# Antibody Fv variants against ribonuclease VapC

The target is ribonuclease VapC from Betaproteobacteria: MIYLDTSFLTPLFREEATSAKVAAFLFRQTAGTLAVSKWTAVEFASLISRDVRMGALTSGQGRRLIAEFDSMVDASLVVLIPSGNDFDLAQEYVANFATQLRGPDALHLAVAHNNGVEFIATLDDGMLSAAKKLKVSARRVIR

The starting Fv, numbered sequentially along each chain: VH: QVQLVQSGAEVKKPGASVKVSCKAFGYNFTVHPIHWVRQAPGQGLEWVGWIIPDDDLTNYAQKFQGRVTMTRDTSISTAYMELSRLRSDDTAVYYCARASYISPMLEIWGQGTMVTVSS VL: DIQMTQSPSSVSASVGDRVTIACRASESISKYLNWYQQRPGKAPQLLIYAASTLESGVPSRFSGSGSGTDFTLTINSLQPEDFATYYCQQYYTQHTTFGGGTKLEIK

The two are predicted to dock like this:
Amino acid sequence: MIYLDTSFLTPLFREEATSAKVAAFLFRQTAGTLAVSKWTAVEFASLISRDVRMGALTSGQGRRLIAEFDSMVDASLVVLIPSGNDFDLAQEYVANFATQLRGPDALHLAVAHNNGVEFIATLDDGMLSAAKKLKVSARRVIR
Amino acid sequence: QVQLVQSGAEVKKPGASVKVSCKAFGYNFTVHPIHWVRQAPGQGLEWVGWIIPDDDLTNYAQKFQGRVTMTRDTSISTAYMELSRLRSDDTAVYYCARASYISPMLEIWGQGTMVTVSS
Amino acid sequence: DIQMTQSPSSVSASVGDRVTIACRASESISKYLNWYQQRPGKAPQLLIYAASTLESGVPSRFSGSGSGTDFTLTINSLQPEDFATYYCQQYYTQHTTFGGGTKLEIK
């Protein structure tokens, strides 16, 4: 099972240089082998909310993107629910000051670790660096 | 609006080839796989294959291996399906459909292209 | 490839009836099954994905259930516009496959 952080999924909904490669990687995976968490949904909605506040999207466009994201998750992804142990581990990760983690990224790492995922797929260099220090498996998977 | 527009009907003789086009509008063509599905008159849906537009990767149903070629031109957001060595039982409506990002949920369908193979 | 078997191949029913259509996979596909409606002369339209989730704009009289190998589509209070052929499709694998279809005829 591969855990997808928010940075890996964003190119599907906002055109970026990585959009096509992210889509191709995900399409090739067997159904039921890709996971996100409830935290991922909060982060995606937060990203869209910021785009609406900044005027990059109308409210109608923002609602459509969130619905599209939810539809993709419901159709194709395993959803992990963060536990109290995940929050406790995320606190430990943030308290390891050499990682330079912030809370949101630490929670992704904790959920992924506690659920025994094969690796985290991420485009975030900070998460890749922190995961290496914590000996949590994370990969960019695209070039 | 998001849509797929296909080329017009074709009449072919046995042994010929046909190439059907599928032009995409209203979305990033390179992000969504394109599937081809056919339907013979009075029959069910039959999956032919898919193409990933970004890297030109294809996957074909076993029945069509060696006779079908799927291609695309990303500069005009168009996918193509070519079927060679046509037989009368290749007479069908050929649909293109856009898959969801992650799975072959065929959300958007072209209008279909009738291909008639008759001697 | 995973074979999808639909039953019945056709059914006749009256407006207001409840109709159930079955789909069976040759091996477990978890919840990864779609239902499509095809009206005469039209392209198919996605009705249901992930076995039970209605596509946007689909009337609530449609419902889906099942997981593993056995799935059903149910239409409550059949309407005249529901005259169509219904197809299931497994999307568990990249070699997606369709059921043979069920033609619904309204008396």

Every binding outcome here is a prediction drawn from a modelled interface; neither structures nor outcomes are measured.

## Light-chain Y32F/Y91F

Under light-chain Y32F/Y91F, predicted affinity falls far below that of the starting design, which remains the baseline. Y32 in CDR-L1 hydrogen-bonds to the backbone of target G32, and Y91 in CDR-L3 to that of target A75. Phenylalanine keeps each ring but lacks the hydroxyl, and the mutant cannot be placed reliably on the target. At least one hydroxyl therefore seems important.

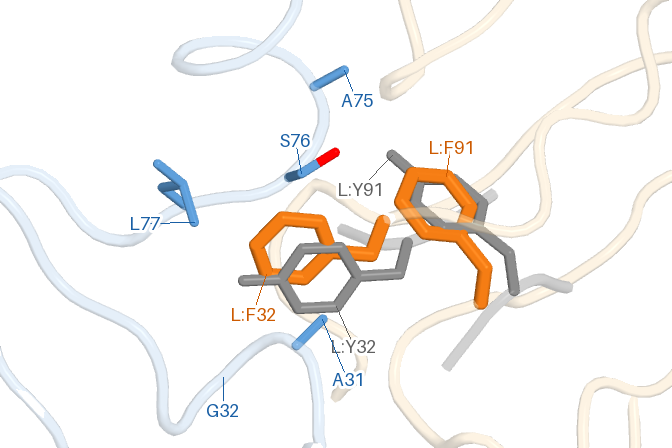
Light-chain Y32F/Y91F near target A31, G32 and A75, with old side chains gray, new ones orange and target residues blue. These views use one predicted model apiece and draw its polar contacts as dashes; a bond that most other predictions lack is treated as absent in the text.

## Heavy-chain Y101G and light-chain Y92W

The predicted effect of heavy-chain Y101G with light-chain Y92W is neutral, so the baseline stays. In CDR-H3, glycine gives up packing against target L12 and F13, plus hydrogen bonds to E68 and the L12 backbone. In CDR-L3, tryptophan shifts the contact from target T30 to A31. Either Y101 contributes less than its contacts suggest, or the tryptophan compensates.

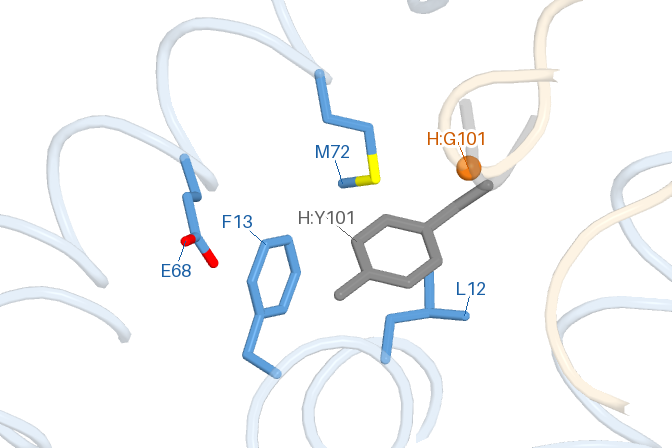
Heavy-chain Y101G beside target L12, F13, E68 and M72.

## Heavy-chain P104V and light-chain Y32N

Heavy-chain P104V with light-chain Y32N is expected to be very detrimental to affinity. P104 in CDR-H3 only grazes target F27, whereas Y32 lies against target A31 and G32. Losing that ring is a plausible cause, though removing proline could also loosen CDR-H3. The mutant has no dependable bound model to settle the question.

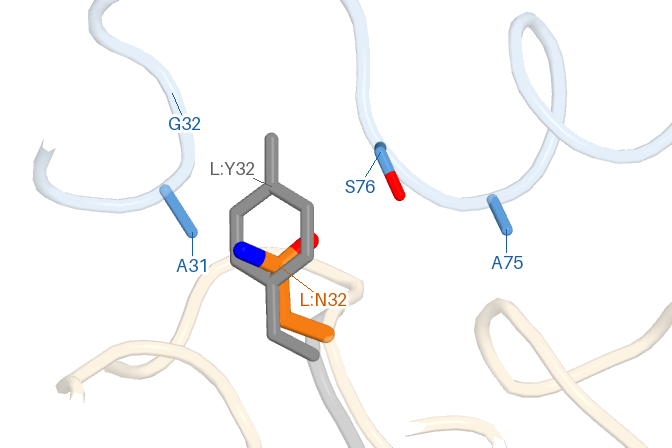
Light-chain Y32N with target A31, G32, A75 and S76.

## Heavy-chain I52D and light-chain A50W

With heavy-chain I52D and light-chain A50W, predicted binding weakens sharply, and again the binding mode is uncertain. I52 in CDR-H2 rests on target A24 and F27, a nonpolar surface that should suit a carboxylate poorly. A50 in CDR-L2 just reaches target D74 and A75, where tryptophan may not fit. Either mutation could be responsible.

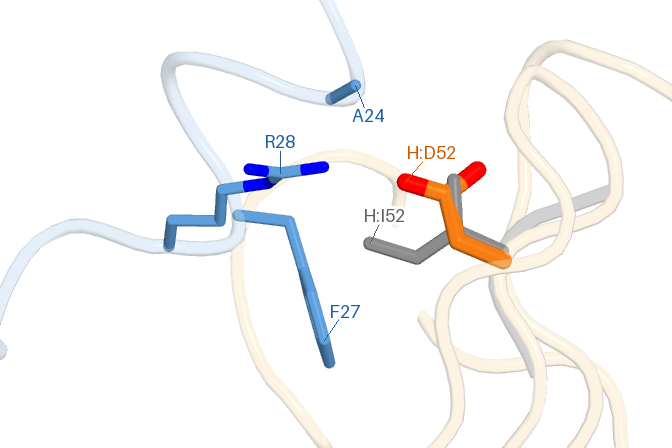
Heavy-chain I52D, laid onto the earlier design's pose, near target A24, F27 and R28.

## Heavy-chain Y101P and light-chain T53S

After heavy-chain Y101P and light-chain T53S, modelled binding is better, and this mutant becomes the baseline. Proline sheds the tyrosine's hydrogen bonds but still touches target L12, which heavy-chain I102 now reaches too. In CDR-L2, S53 hydrogen-bonds to target D74, where threonine had no consistent contact. The gain could come from that bond, a stiffer CDR-H3, or both.

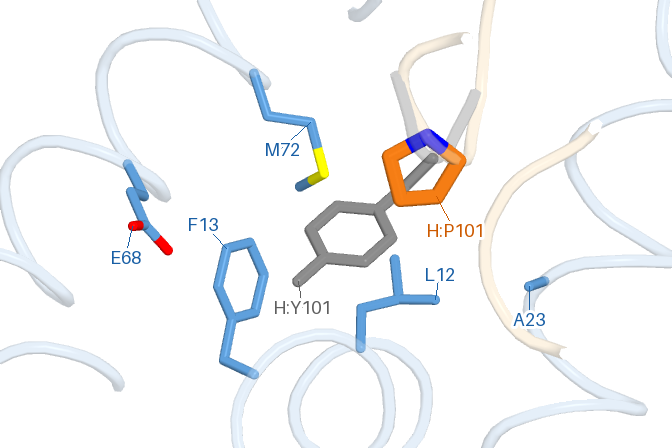
Heavy-chain Y101P among target L12, F13, A23, E68 and M72.

## Heavy-chain P101Y and light-chain Y32L

Heavy-chain P101Y with light-chain Y32L is predicted to make the Fv a far weaker binder than the baseline. The restored tyrosine regains its bond to the target L12 backbone. Leucine keeps contact with target A31 but loses both packing and hydrogen bonding at G32. That loss probably matters, although undoing the proline may add to the cost.

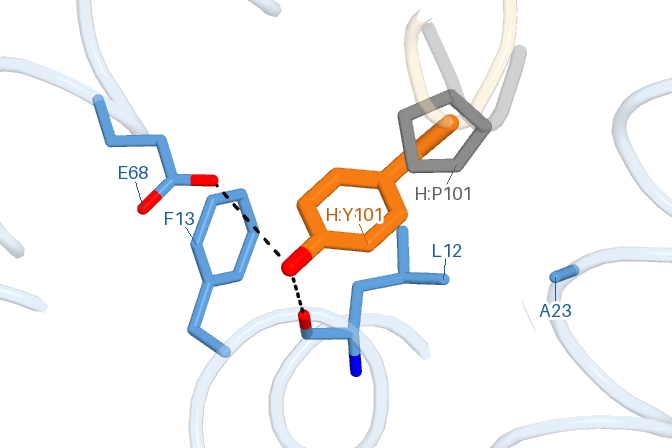
Heavy-chain P101Y beside target L12, F13, A23 and E68.

## Heavy-chain L57D/M105I

Under heavy-chain L57D/M105I, computed affinity moves upward, and both mutations join the baseline. L57 in CDR-H2 merely leans on target R28, while aspartate forms a salt bridge with it, alongside the one from heavy-chain D55. In CDR-H3, I105 largely gives up methionine's contact with target A75. Nearby, heavy-chain P101 and I102 leave target L12, while P101 meets target M72 and P104 meets target F27. The salt bridge is the simplest explanation, but the loop's repacking may contribute.

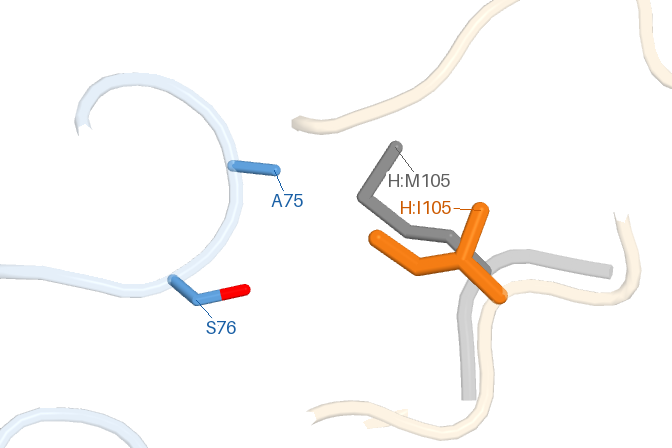
Heavy-chain M105I next to target A75 and S76.

## Heavy-chain S100T and light-chain Y92K

Judged against the baseline, heavy-chain S100T with light-chain Y92K has a neutral effect on predicted binding and is not kept. T100 in CDR-H3 only brushes target F27. K92 hydrogen-bonds to the backbone of target A31, which the tyrosine now scarcely reaches. Meanwhile CDR-H3 gains target L12 but loses packing at M72, L77 and F27, so the changes may cancel.

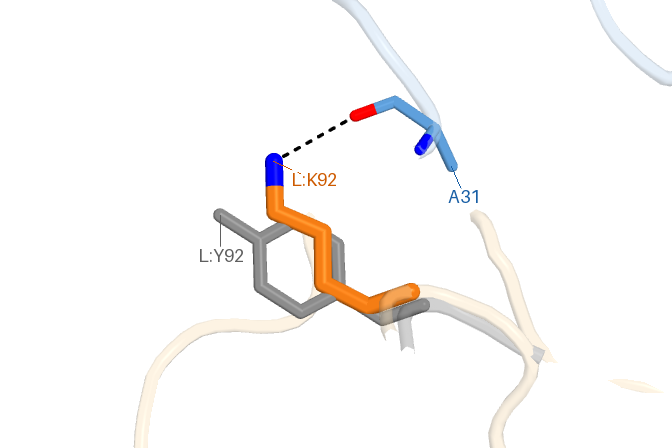
Light-chain Y92K beside target A31.

## Light-chain Y32V/Y49T

The expected effect of light-chain Y32V/Y49T on affinity is detrimental. Valine, like leucine, holds target A31 but loses G32. Framework residue Y49 hydrogen-bonds to target S71 and lies against A75, while threonine retains only a glancing touch of A75. Both replacements appear too short to do a tyrosine's job.

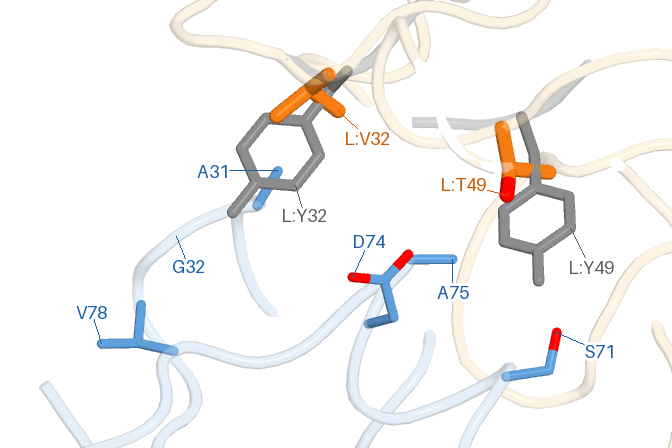
Light-chain Y32V/Y49T with target A31, G32, S71 and A75.

## Heavy-chain V31Y/W50M

With heavy-chain V31Y/W50M, modelled binding weakens greatly. In CDR-H1, tyrosine extends valine's contact with target S19 to E15 and A20, but heavy-chain N28 loses its packing against E15. In CDR-H2, methionine still touches target F27, perhaps less effectively than the broad indole. CDR-H3 contacts shift as well, so the cause is unclear.

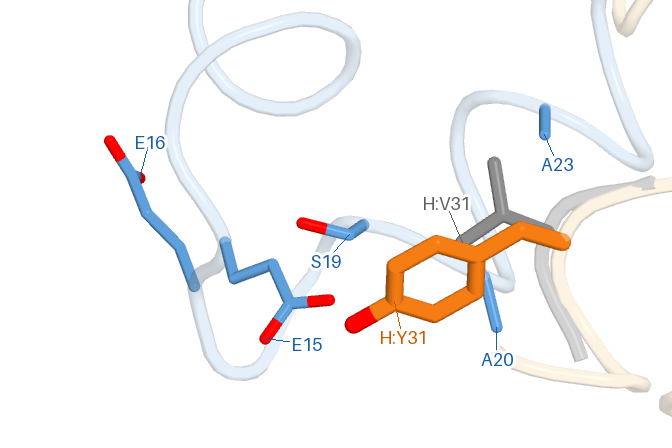
Heavy-chain V31Y near target E15, S19 and A20.

## Heavy-chain D55T and light-chain Q94Y

Predicted binding after heavy-chain D55T and light-chain Q94Y is worse than the baseline's. Threonine removes a CDR-H2 salt bridge to target R28. The new CDR-L3 tyrosine packs against that arginine more fully than glutamine does, which apparently cannot replace the charge pairing. Light-chain Y49 also loses its bond to target S71.

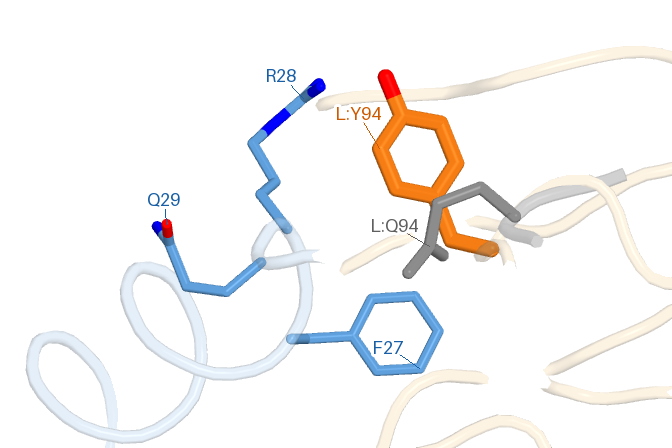
Light-chain Q94Y alongside target F27, R28 and Q29.

## Heavy-chain T30L/A99S

Heavy-chain T30L/A99S is predicted to make the Fv a stronger binder, and the pair is carried into the baseline. Direct contacts explain little: L30 in CDR-H1 skims target A20 just as threonine does, and S99 in CDR-H3 hardly reaches target F27. However, heavy-chain D54 gains a salt bridge to target K21, suggesting an indirect effect on how the loops sit.

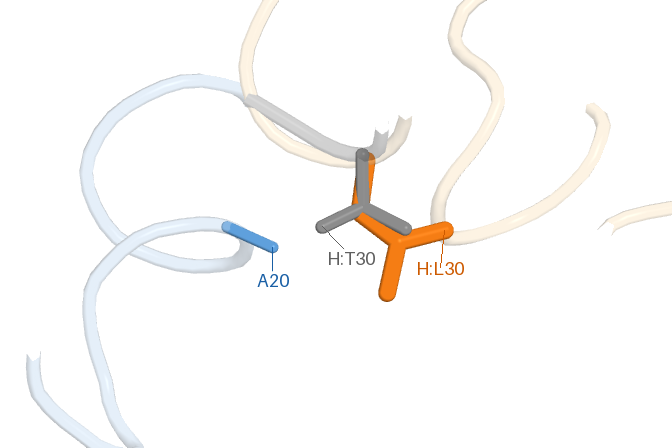
Heavy-chain T30L next to target A20.

## Heavy-chain D54W and light-chain K31D

Under heavy-chain D54W and light-chain K31D, computed affinity hardly moves, and the baseline stands. Tryptophan in CDR-H2 keeps contact with target A20 and swaps the K21 salt bridge for packing. In CDR-L1, aspartate loses lysine's salt bridge and backbone hydrogen bond to target D74. These charge pairs may be worth little, or the tryptophan may offset their loss.

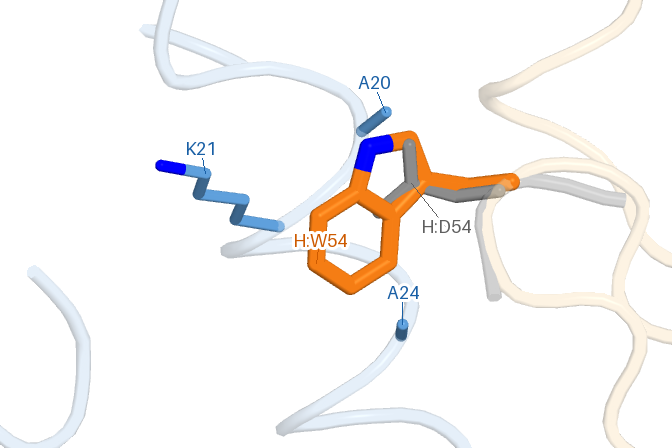
Heavy-chain D54W with target A20, K21 and A24.

## Heavy-chain P33N/D57I

The effect of heavy-chain P33N/D57I is a reduction in predicted binding. Isoleucine still lies against target R28 but cannot form the salt bridge, again suggesting that this arginine prefers acidic partners. In CDR-H1, asparagine keeps proline's contact with target F27, though a polar amide may suit that ring less well.

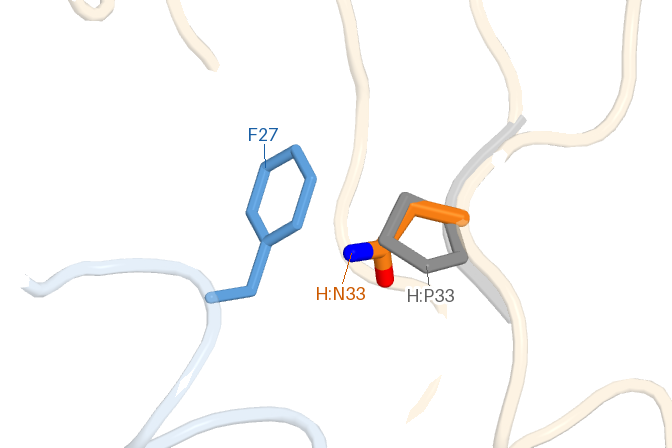
Heavy-chain P33N beside target F27.

## Heavy-chain S103V and light-chain Y32N

For affinity, heavy-chain S103V with light-chain Y32N is expected to be detrimental. In CDR-H3, valine replaces serine's hydrogen bond to target S76 with simple packing. Asparagine loses the tyrosine's hold on target G32 and only grazes A31 and A75. Each mutation removes a hydrogen bond, so both may contribute.

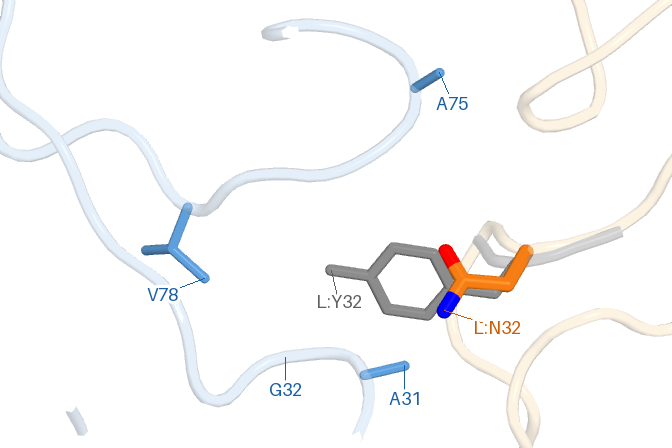
Light-chain Y32N near target A31, G32, A75 and V78.

## Heavy-chain V31W/I102K

With heavy-chain V31W/I102K, predicted binding drops steeply. I102 in CDR-H3 sits among target L26, M72, S76 and L77. Lysine loses L77 and brings a charge into this mostly nonpolar pocket, which is probably costly. W31, like the earlier tyrosine, spreads onto target E15 and A20 while heavy-chain N28 loses its packing there. Light-chain Y32 also loses its hydrogen bond.

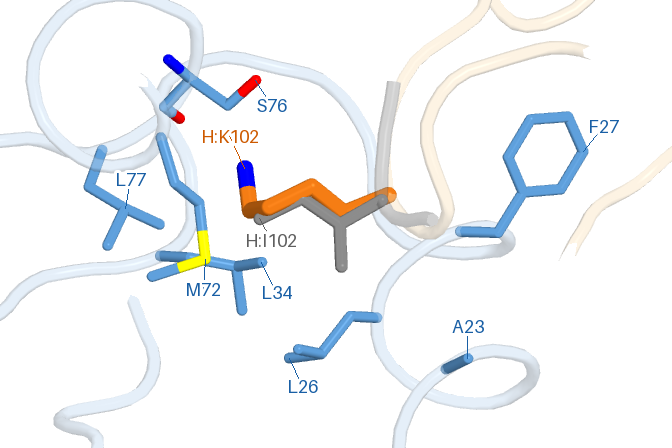
Heavy-chain I102K among target L26, M72, S76 and L77.

## Heavy-chain P33A/I102F

After heavy-chain P33A/I102F, modelled binding is worse than the baseline's. Phenylalanine keeps the isoleucine's partners and adds target L9 and L12, while alanine still touches target F27. The contacts therefore do not explain the loss. The ring may crowd the pocket, or CDR-H1 may need its proline, since both mutants that replace it fare worse.

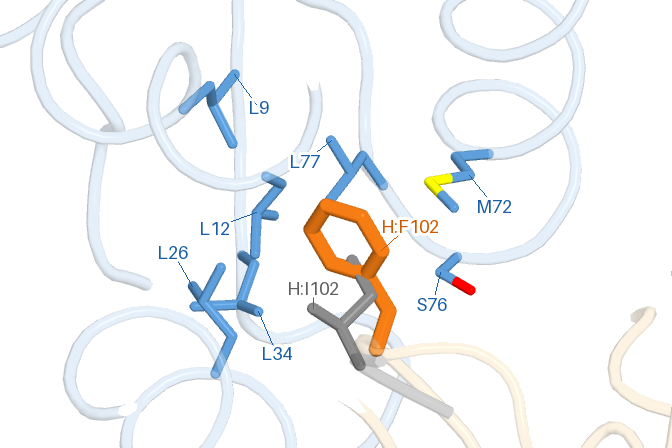
Heavy-chain I102F with target L9, L12, L26, M72 and L77.

## Heavy-chain T30L/L57D/A99S/Y101P/M105I with light-chain T53S

The best design of the series combines these mutations. It has a confidently modelled interface and is predicted to bind far better than the starting Fv.

Its sequence: VH: QVQLVQSGAEVKKPGASVKVSCKAFGYNFLVHPIHWVRQAPGQGLEWVGWIIPDDDDTNYAQKFQGRVTMTRDTSISTAYMELSRLRSDDTAVYYCARSSPISPILEIWGQGTMVTVSS VL: DIQMTQSPSSVSASVGDRVTIACRASESISKYLNWYQQRPGKAPQLLIYAASSLESGVPSRFSGSGSGTDFTLTINSLQPEDFATYYCQQYYTQHTTFGGGTKLEIK

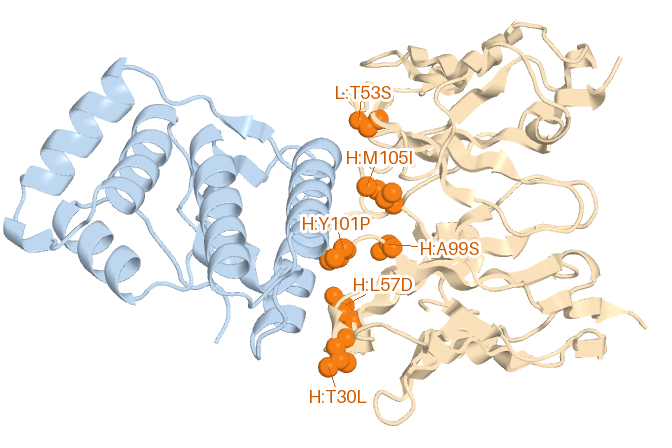
The whole final complex, with the target pale blue, the binder pale orange and side chains that differ from the start as orange spheres.

## What this target wants from a binder

Because the mutations come in pairs, preferences at single positions are inferences. On the heavy-chain side, the predictions favor nonpolar packing flanked by acidic residues. Aliphatic I102 fits against target L26, M72 and L77, while P33, W50, I52 and P104 gather around target F27. Aspartates at 55 and 57 pair with target R28, and the small hydroxyl side chain of S103 bonds to target S76.

On the light-chain side, they favor tyrosines whose hydroxyls can reach the target: Y32 to the target G32 backbone, Y91 to the target A75 backbone, and Y49 to target S71. Y32 has the most consistent support, since every mutant that replaces it fares worse. S53 adds a possibly useful bond to target D74.

Heavy-chain positions 54 and 101 and light-chain positions 31 and 92 look more tolerant. The predictions argue against charge at heavy-chain 52 or 102, bulky aromatics at heavy-chain 31 or 102 or light-chain 50, and removal of either acid facing target R28. They favor preserving these matched interactions over simply enlarging side chains to touch more of the target.